Mutations in a nanobody against a BlaI/MecI/CopY family regulator

The target was a BlaI/MecI/CopY family transcriptional regulator from Eubacteriales Family XIII. Incertae Sedis.

Target sequence: MKHLPAAQLEVMLAVWEADEPITRNEIQRKLPDSQWKITTLNTLLNRLTQNGFLNFGHRGKEYVYSPLVTKDEYVAFEGKSILKNLYDNSIKKFVASVCNSSDLTEQEISSLQTLLSKLKEGDTCD

Starting nanobody, numbered sequentially along the chain: QVQLQESGGGLVQPGGSLRLSCAASGTGASLKNAGWYRQAPGKERELVASINSEDQKGYAESVEGRFTISRDNVKNTLYLQMNSLKPEDTAMYYCRDFLSDSWGQGTQVTVSS

A model of the two together, with the target as the first chain:
Amino acid sequence: MKHLPAAQLEVMLAVWEADEPITRNEIQRKLPDSQWKITTLNTLLNRLTQNGFLNFGHRGKEYVYSPLVTKDEYVAFEGKSILKNLYDNSIKKFVASVCNSSDLTEQEISSLQTLLSKLKEGDTCD
Amino acid sequence: QVQLQESGGGLVQPGGSLRLSCAASGTGASLKNAGWYRQAPGKERELVASINSEDQKGYAESVEGRFTISRDNVKNTLYLQMNSLKPEDTAMYYCRDFLSDSWGQGTQVTVSS
């Protein structure tokens, strides 16, 4: 799986937000600034399809797109890459960095404690 | 360390059929998100069929209605059934596992009278 450049990631975020396969025009309406030219979006959709991120089909005469890679699958890949490249595969260093740069809520801390307890017992992460 | 091996290519007459197979092996081998590509001489490799983990399938317009992608999760094998073959379908066909970004070596399909 490949790291997505920012413009391609924005397109994928719009597709992942949809509950159903969606058309190019529907994708364009979901993009934040509506400044995207149709030709640029067509190019990005083709790249995402050829790189195995999007599936495509037809709804009548129009192409529709759906994810080949789920958002959860991509986020897991990105998280692994960040840990490896920036934190020496250390979850401790990553957590320390987040604590130093932003405040964690008590709810977030409690959720992390619960998750860590499940991992220590051999359960899977949810 | 996913290894993919294609088979089932060959020489066939126009209008004929072939079934390609792609067997996955190695640690973490899966074909949850996978596809078939083809590359004719002097052309770019193109995606012709894809399947995701929910069995949703996609086809290039040039092959829709003629090609069928399928997967056997027990055998960890991806298939491409190619019917009504045309000379334009002549290419090296590759399978790809999207999650591991692994490619097979390819199998040649030649459609000629």
């Amino acid at each position: 799986m490949k790291h997505l450049p920012a413009a391609q990631l924005e397109v994928m975020l719009a597709v992942w937000e949809a509950d159903e396969p969606i058309t190019r025009n529907e994708i364009q309406r979901k993009l934040p600034d509506s400044q995207w030219k149709i030709t640029t979006l067509n190019t990005l959709l083709n790249r995402l399809t050829q790189n195995g991120f999007l599936n495509f089909g037809h709804r009548g005469k129009e192409y529709v797109y759906s994810p080949l890679v789920t958002k959860d699958e991509y986020v897991a890949f990105e998280g692994k890459s960040i840990l490896k490249n920036l934190y020496d595969n250390s979850i401790k260093k990553f957590v320390a960095s987040v604590c130093n740069s932003s405040d964690l809520t008590e709810q977030e801390i409690s959720s992390l404690q619960t998750l860590l307890s499940k991992l220590k017992e051999g359960d899977t992460c949810d | 360390q996913v290894q993919l091996q294609e088979s089932g290519g060959g020489l066939v007459q126009p209008g004929g059929s072939l079934r390609l197979s792609c067997a996955a092996s190695g640690t973490g081998a899966s074909l949850k998100n996978a596809g078939w590509y083809r590359q004719a001489p002097g052309k770019e490799r193109e995606l012709v069929a894809s399947i995701n983990s929910e069995d949703q399938k996609g086809y290039a317009e040039s092959v829709e209605g003629r090609f069928t992608i399928s997967r056997d999760n027990v055998k960890n094998t991806l298939y491409l059934q190619m019917n009504s073959l045309k000379p334009e379908d002549t290419a090296m066909y590759y399978c790809r596992d999207f999650l591991s970004d692994s490619w097979g070596q390819g199998t040649q399909v030649t459609v000629s009278s």

All structures and changes in binding described here were computed, and none was checked by measurement.

1. The first mutant changed Ser50 to Pro and Lys57 to Pro in the nanobody's CDR2, and computed binding went up. Ser50 had hydrogen-bonded to target Asn55 and rested on target Leu68. Pro50 gave up the bond but lay against both Leu68 and Phe56 of the target, while position 57 stayed at the margin. A nonpolar ring plausibly suited those hydrophobic neighbors, although neither mutation was tested alone. This mutant became the template, the best design so far and the basis for further mutations.

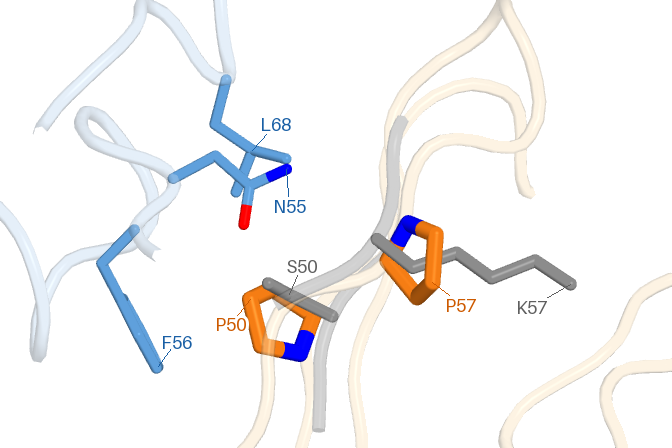
Ser50 to Pro and Lys57 to Pro, with old side chains in gray, new ones in orange, and target Asn55, Phe56 and Leu68 in blue. Only one of the repeated predictions is pictured each time, with dashes for its possible hydrogen bonds; a bond that most other predictions lack is treated as absent in the text.

2. In CDR3, Arg96 to Gln and Phe98 to Ile together gave a much lower predicted affinity. Ile98 kept the phenylalanine's contacts with target Met1, Gly52 and Leu68. Gln96 removed a positive charge near target Lys2, but lost arginine's hydrogen bond to the backbone of target Gln50. Binder Gly58 also lost its backbone bond to target Asn55. Any relief from charge repulsion was apparently outweighed, and either mutation could have been responsible.

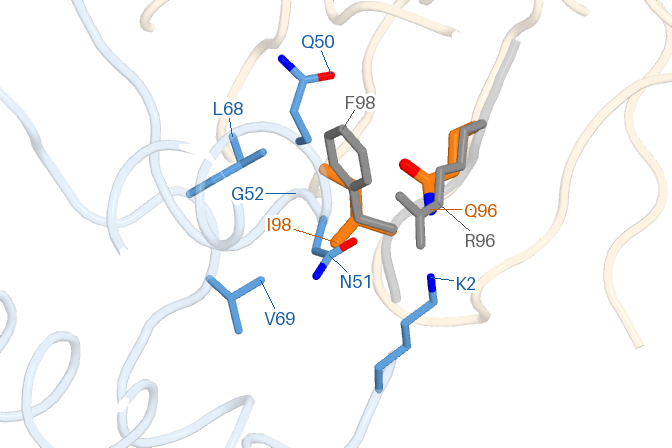
Arg96 to Gln and Phe98 to Ile, near target Lys2, Gln50, Gly52 and Leu68.

3. Gly58 to Glu, in CDR2, was computed to be strongly unfavorable. The glycine backbone had hydrogen-bonded to target Asn55, whereas the mutant could not be placed reliably on the target. Glycine lets a backbone approach closely, so there may have been too little room for a side chain.

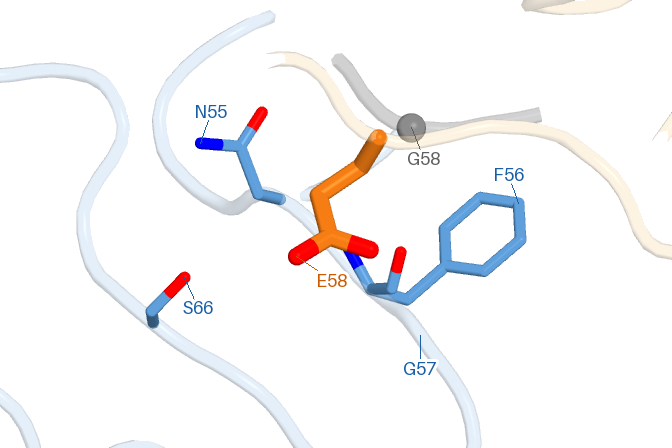
Gly58 to Glu, with target Asn55, Phe56, Gly57 and Ser66.

4. Asp101 to Glu, in CDR3, was expected to hurt binding. Aspartate had only grazed target Met1 and Lys2. Glutamate, with the same charge and an extra carbon, pressed against both and hydrogen-bonded to the backbone of that lysine. These added contacts did not explain the setback.

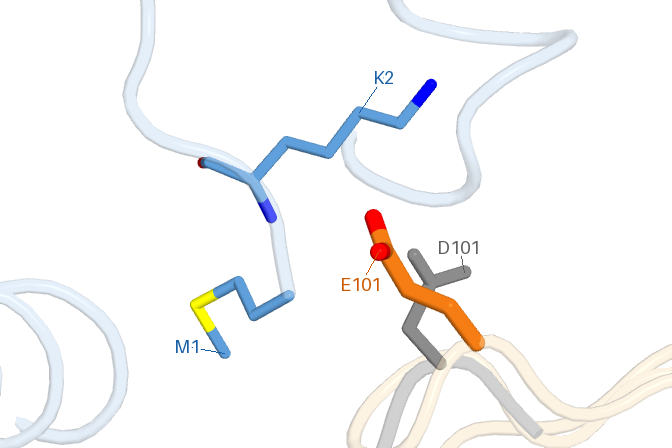
Asp101 to Glu, beside target Met1 and Lys2.

5. With Leu99 to Tyr and Asp101 to Val, both in CDR3, computed binding went down sharply. Leu99 had paired its backbone with that of target Met1 and nestled against target Met1 and Val69, while Asp101 had made only light contact. The mutant had no dependable bound model. A bulkier ring at 99 or the loss of aspartate at 101 might have disturbed the loop, but their effects could not be separated.

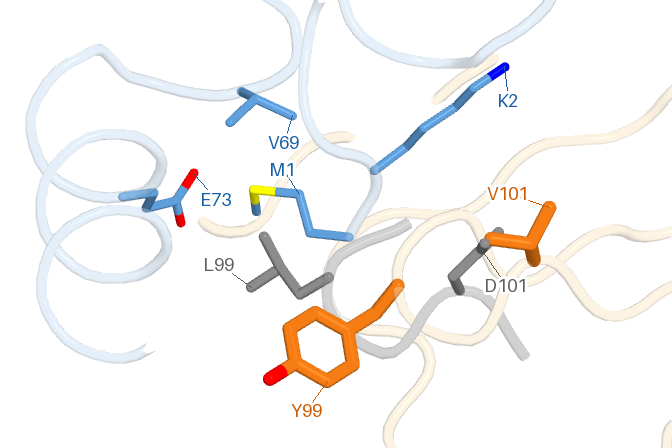
Leu99 to Tyr and Asp101 to Val, with target Met1, Lys2, Val69 and Glu73.

6. Back in CDR2, Gly58 to Tyr left predicted affinity far lower. Where the template had a backbone hydrogen bond to target Asn55, the mutant's position on the target became uncertain. An aromatic and an acidic side chain had now fared alike here, which suggested a problem of space or backbone shape more than of charge.

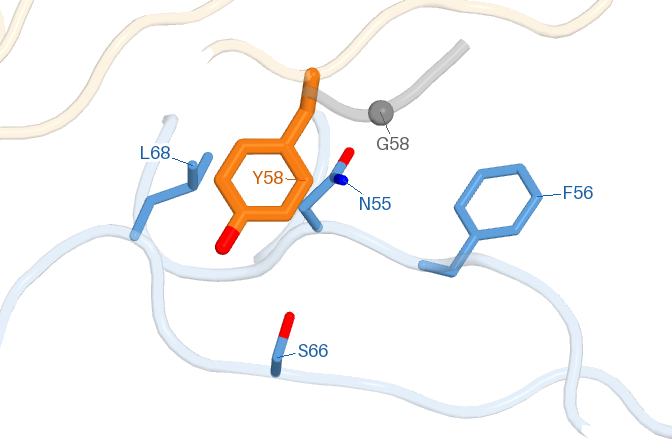
Gly58 to Tyr, with target Asn55, Phe56, Ser66 and Leu68.

7. Next door, Pro57 to Asn left computed binding about the same. Proline had merely brushed target Asn55 and Phe56. Asn57 made a backbone hydrogen bond to target Asn55, but binder Gln56 and Gly58 lost theirs. Binder Pro50 also parted from target Phe56, while binder Phe98 gained contact with target Asn51. Gains and losses seemed to cancel, and the template kept Pro57.

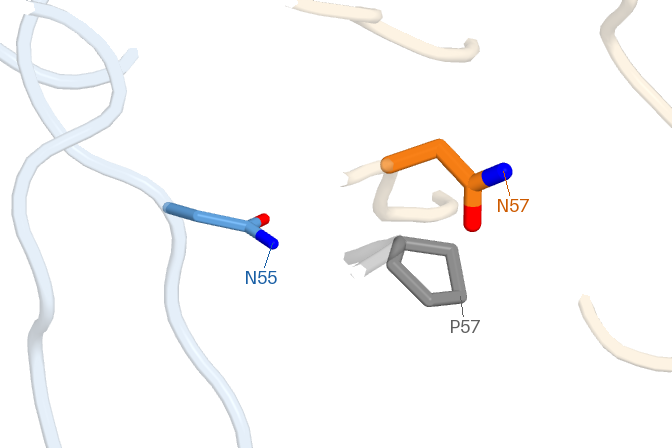
Pro57 to Asn, beside target Asn55.

8. Arg96 to Tyr, in CDR3, was expected to hurt binding badly. Tyrosine only skimmed target Lys2 and did not replace arginine's hydrogen bond to the backbone of target Gln50. As with glutamine, removing the like charge brought no overall benefit. Arginine's long reach and hydrogen-bond donors may have been worth more than the repulsion cost.

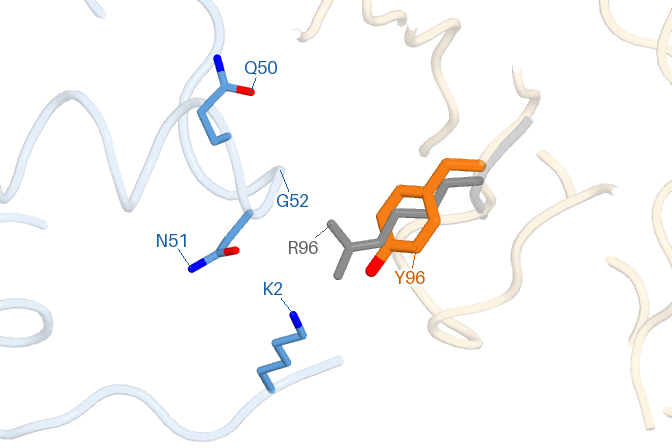
Arg96 to Tyr, with target Lys2, Gln50, Asn51 and Gly52.

9. Combining Asn52 to Tyr in CDR2 with Phe98 to Tyr in CDR3 was computed to be highly unfavorable. Both original residues had leaned on target Leu68, and Phe98 had also contacted target Gly52 and the backbone of target Met1. No trustworthy complex emerged for the mutant. Crowding around that leucine was a possible cause, but neither tyrosine could be singled out.

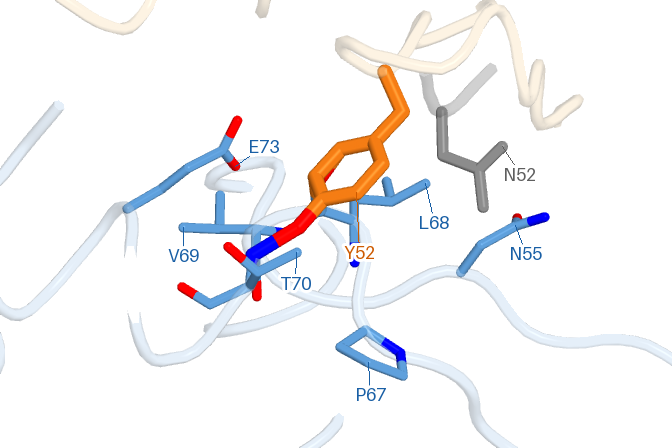
Asn52 to Tyr, with target Asn55, Pro67, Leu68 and Glu73 among the residues drawn.

10. Predicted affinity was much lower after Asp101 to Leu in CDR3. Leucine settled against target Met1 and Lys2, which aspartate had hardly reached, and binder Pro57 gained a backbone hydrogen bond to target Asn55. Again the contacts did not account for the result. The short acidic side chain perhaps supported the loop's shape in a way that its replacements could not.

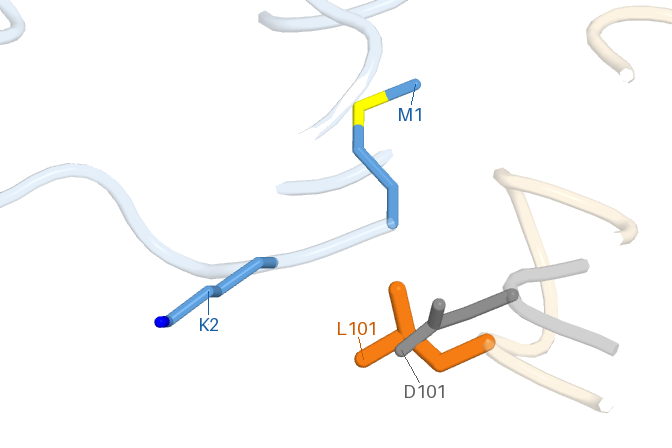
Asp101 to Leu, beside target Met1 and Lys2.

11. Tyr59 to Phe, in CDR2, was computed to be roughly neutral. Either ring made only glancing contact with target Phe56, so the hydroxyl appeared to contribute little. Binder Leu99 gained contact with target Glu73 without evident benefit, and Tyr59 stayed in the template.

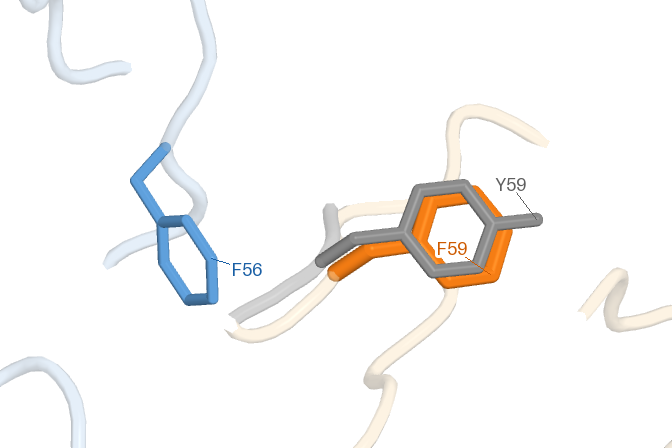
Tyr59 to Phe, beside target Phe56.

12. Asn52 to Asp, also in CDR2, was expected to help binding. Asparagine had rested on target Leu68, whereas aspartate, similar in size but negatively charged, only grazed target Asn55, Pro67 and Leu68. Binder Leu99 gained contact with target Glu73, but it had done so in the previous, neutral mutant too, so the contacts left the improvement unexplained. Asp52 joined Pro50 and Pro57 in the template.

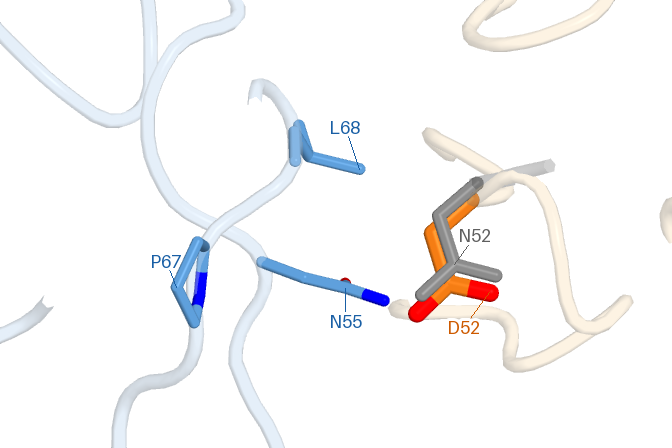
Asn52 to Asp, with target Asn55, Pro67 and Leu68.

13. Lys32 to Arg in CDR1, together with Tyr59 to His in CDR2, sent computed binding steeply down. Arg32 formed a salt bridge with target Glu73, which lysine had scarcely touched, and position 59 remained at the fringe of target Phe56. Binder Glu61 also gained a hydrogen bond to target Tyr63. However, binder Leu47 and Pro50 both came away from target Phe56, and binder Gly58 lost its bond to target Asn55. Those losses probably outweighed the new polar contacts, though which mutation caused them was unclear.

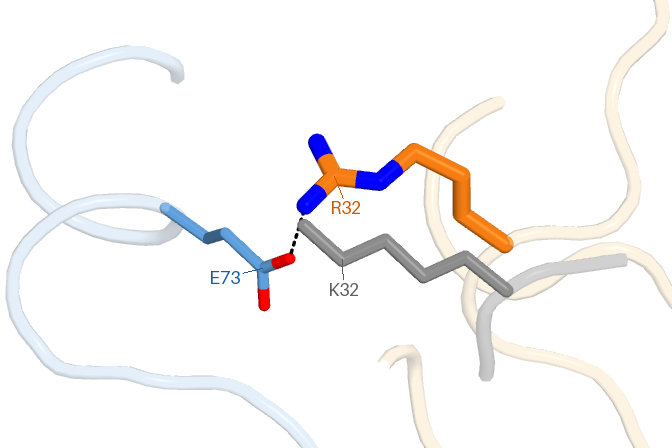
Lys32 to Arg, beside target Glu73.

14. With Gln56 to Tyr in CDR2, predicted affinity was lower. The hydrogen bond to target Asn55 survived, being made by the binder's backbone, but framework Leu47 of the binder lost contact with target Phe56. The larger ring may have shifted how the nanobody sat, at a cost to packing elsewhere.

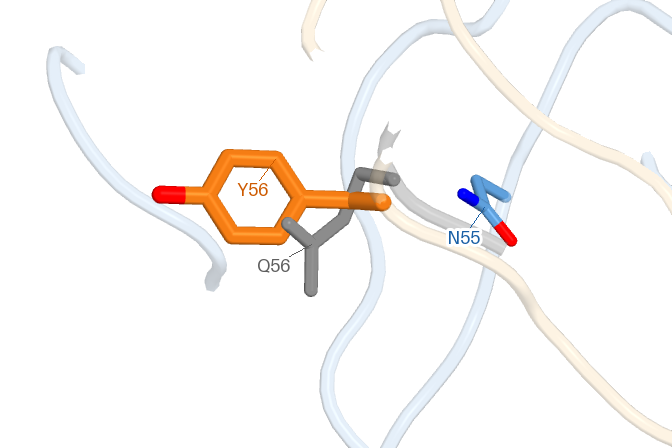
Gln56 to Tyr, beside target Asn55.

15. Asn33 to Pro, in CDR1, was computed to be favorable. Asparagine had hydrogen-bonded to target Glu73 and the backbone of target Leu68, and proline traded those bonds for nonpolar contact with the leucine. Polar groups must give up water to bond with each other, so those bonds may have been worth less than a rigid ring on a hydrophobic surface. Pro33 was carried into the template.

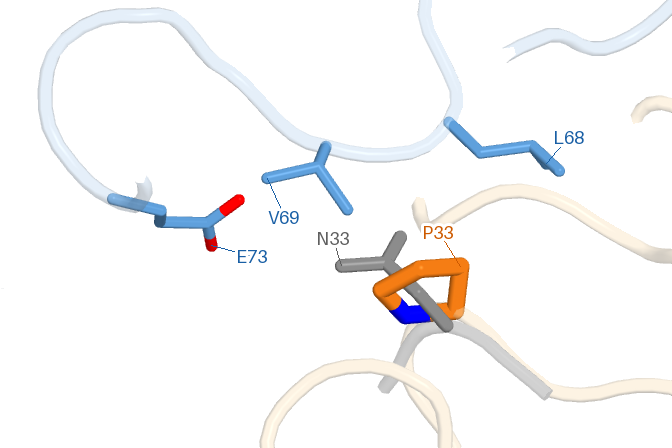
Asn33 to Pro, with target Leu68, Val69 and Glu73.

16. After Gly58 to Ser in CDR2, computed binding went down. In place of glycine's backbone bond to target Asn55, serine hydrogen-bonded to that asparagine and to the backbone of target Phe56, and lay against the phenylalanine. Binder Leu47, however, lost its own contact with target Phe56. Even a small side chain seemed to disturb the fit, though less than glutamate or tyrosine had.

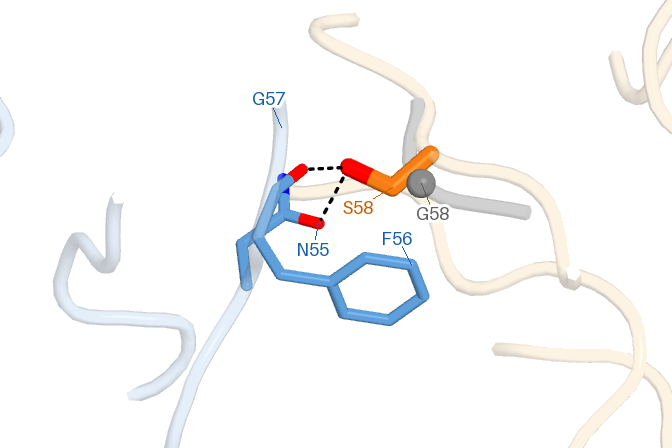
Gly58 to Ser, with target Asn55, Phe56 and Gly57.

The best design was mutant 15, which carried Asn33 to Pro, Ser50 to Pro, Asn52 to Asp and Lys57 to Pro. Its predicted affinity was far higher than that of the starting nanobody, and its interface was modelled with confidence.

Final sequence: QVQLQESGGGLVQPGGSLRLSCAASGTGASLKPAGWYRQAPGKERELVAPIDSEDQPGYAESVEGRFTISRDNVKNTLYLQMNSLKPEDTAMYYCRDFLSDSWGQGTQVTVSS

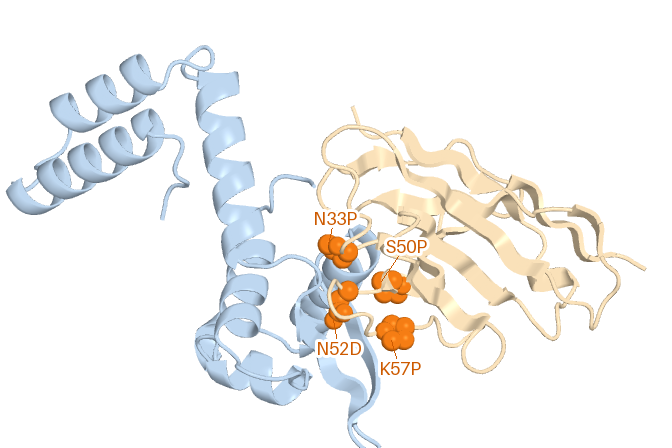
The whole final complex, with the target in pale blue, the nanobody in pale orange and the side chains that differ from the start as orange spheres.

Against this target, the predictions favored nonpolar side chains around its Leu68 and Phe56. Binder Pro33, Pro50 and Phe98 covered the leucine, and binder Leu47 and Pro50 met the phenylalanine, while binder Leu99 lay against target Val69 and Glu73. Hydrogen bonds involving backbone atoms completed the interface: binder Gln56 and Gly58 to target Asn55, binder Phe98 and Leu99 to target Met1, and binder Tyr37 and Leu47 to target Gln50.

In the binder, the predictions also favored glycine at 58, arginine at 96 despite the nearby like charge, and aspartate at 52 and 101. They tolerated asparagine at 57 and phenylalanine at 59. They disfavored every mutant that introduced a tyrosine, alone or in a pair, and every one that separated binder Leu47 from target Phe56. Preserving that packing was a better guide to computed binding than adding a hydrogen bond or a salt bridge.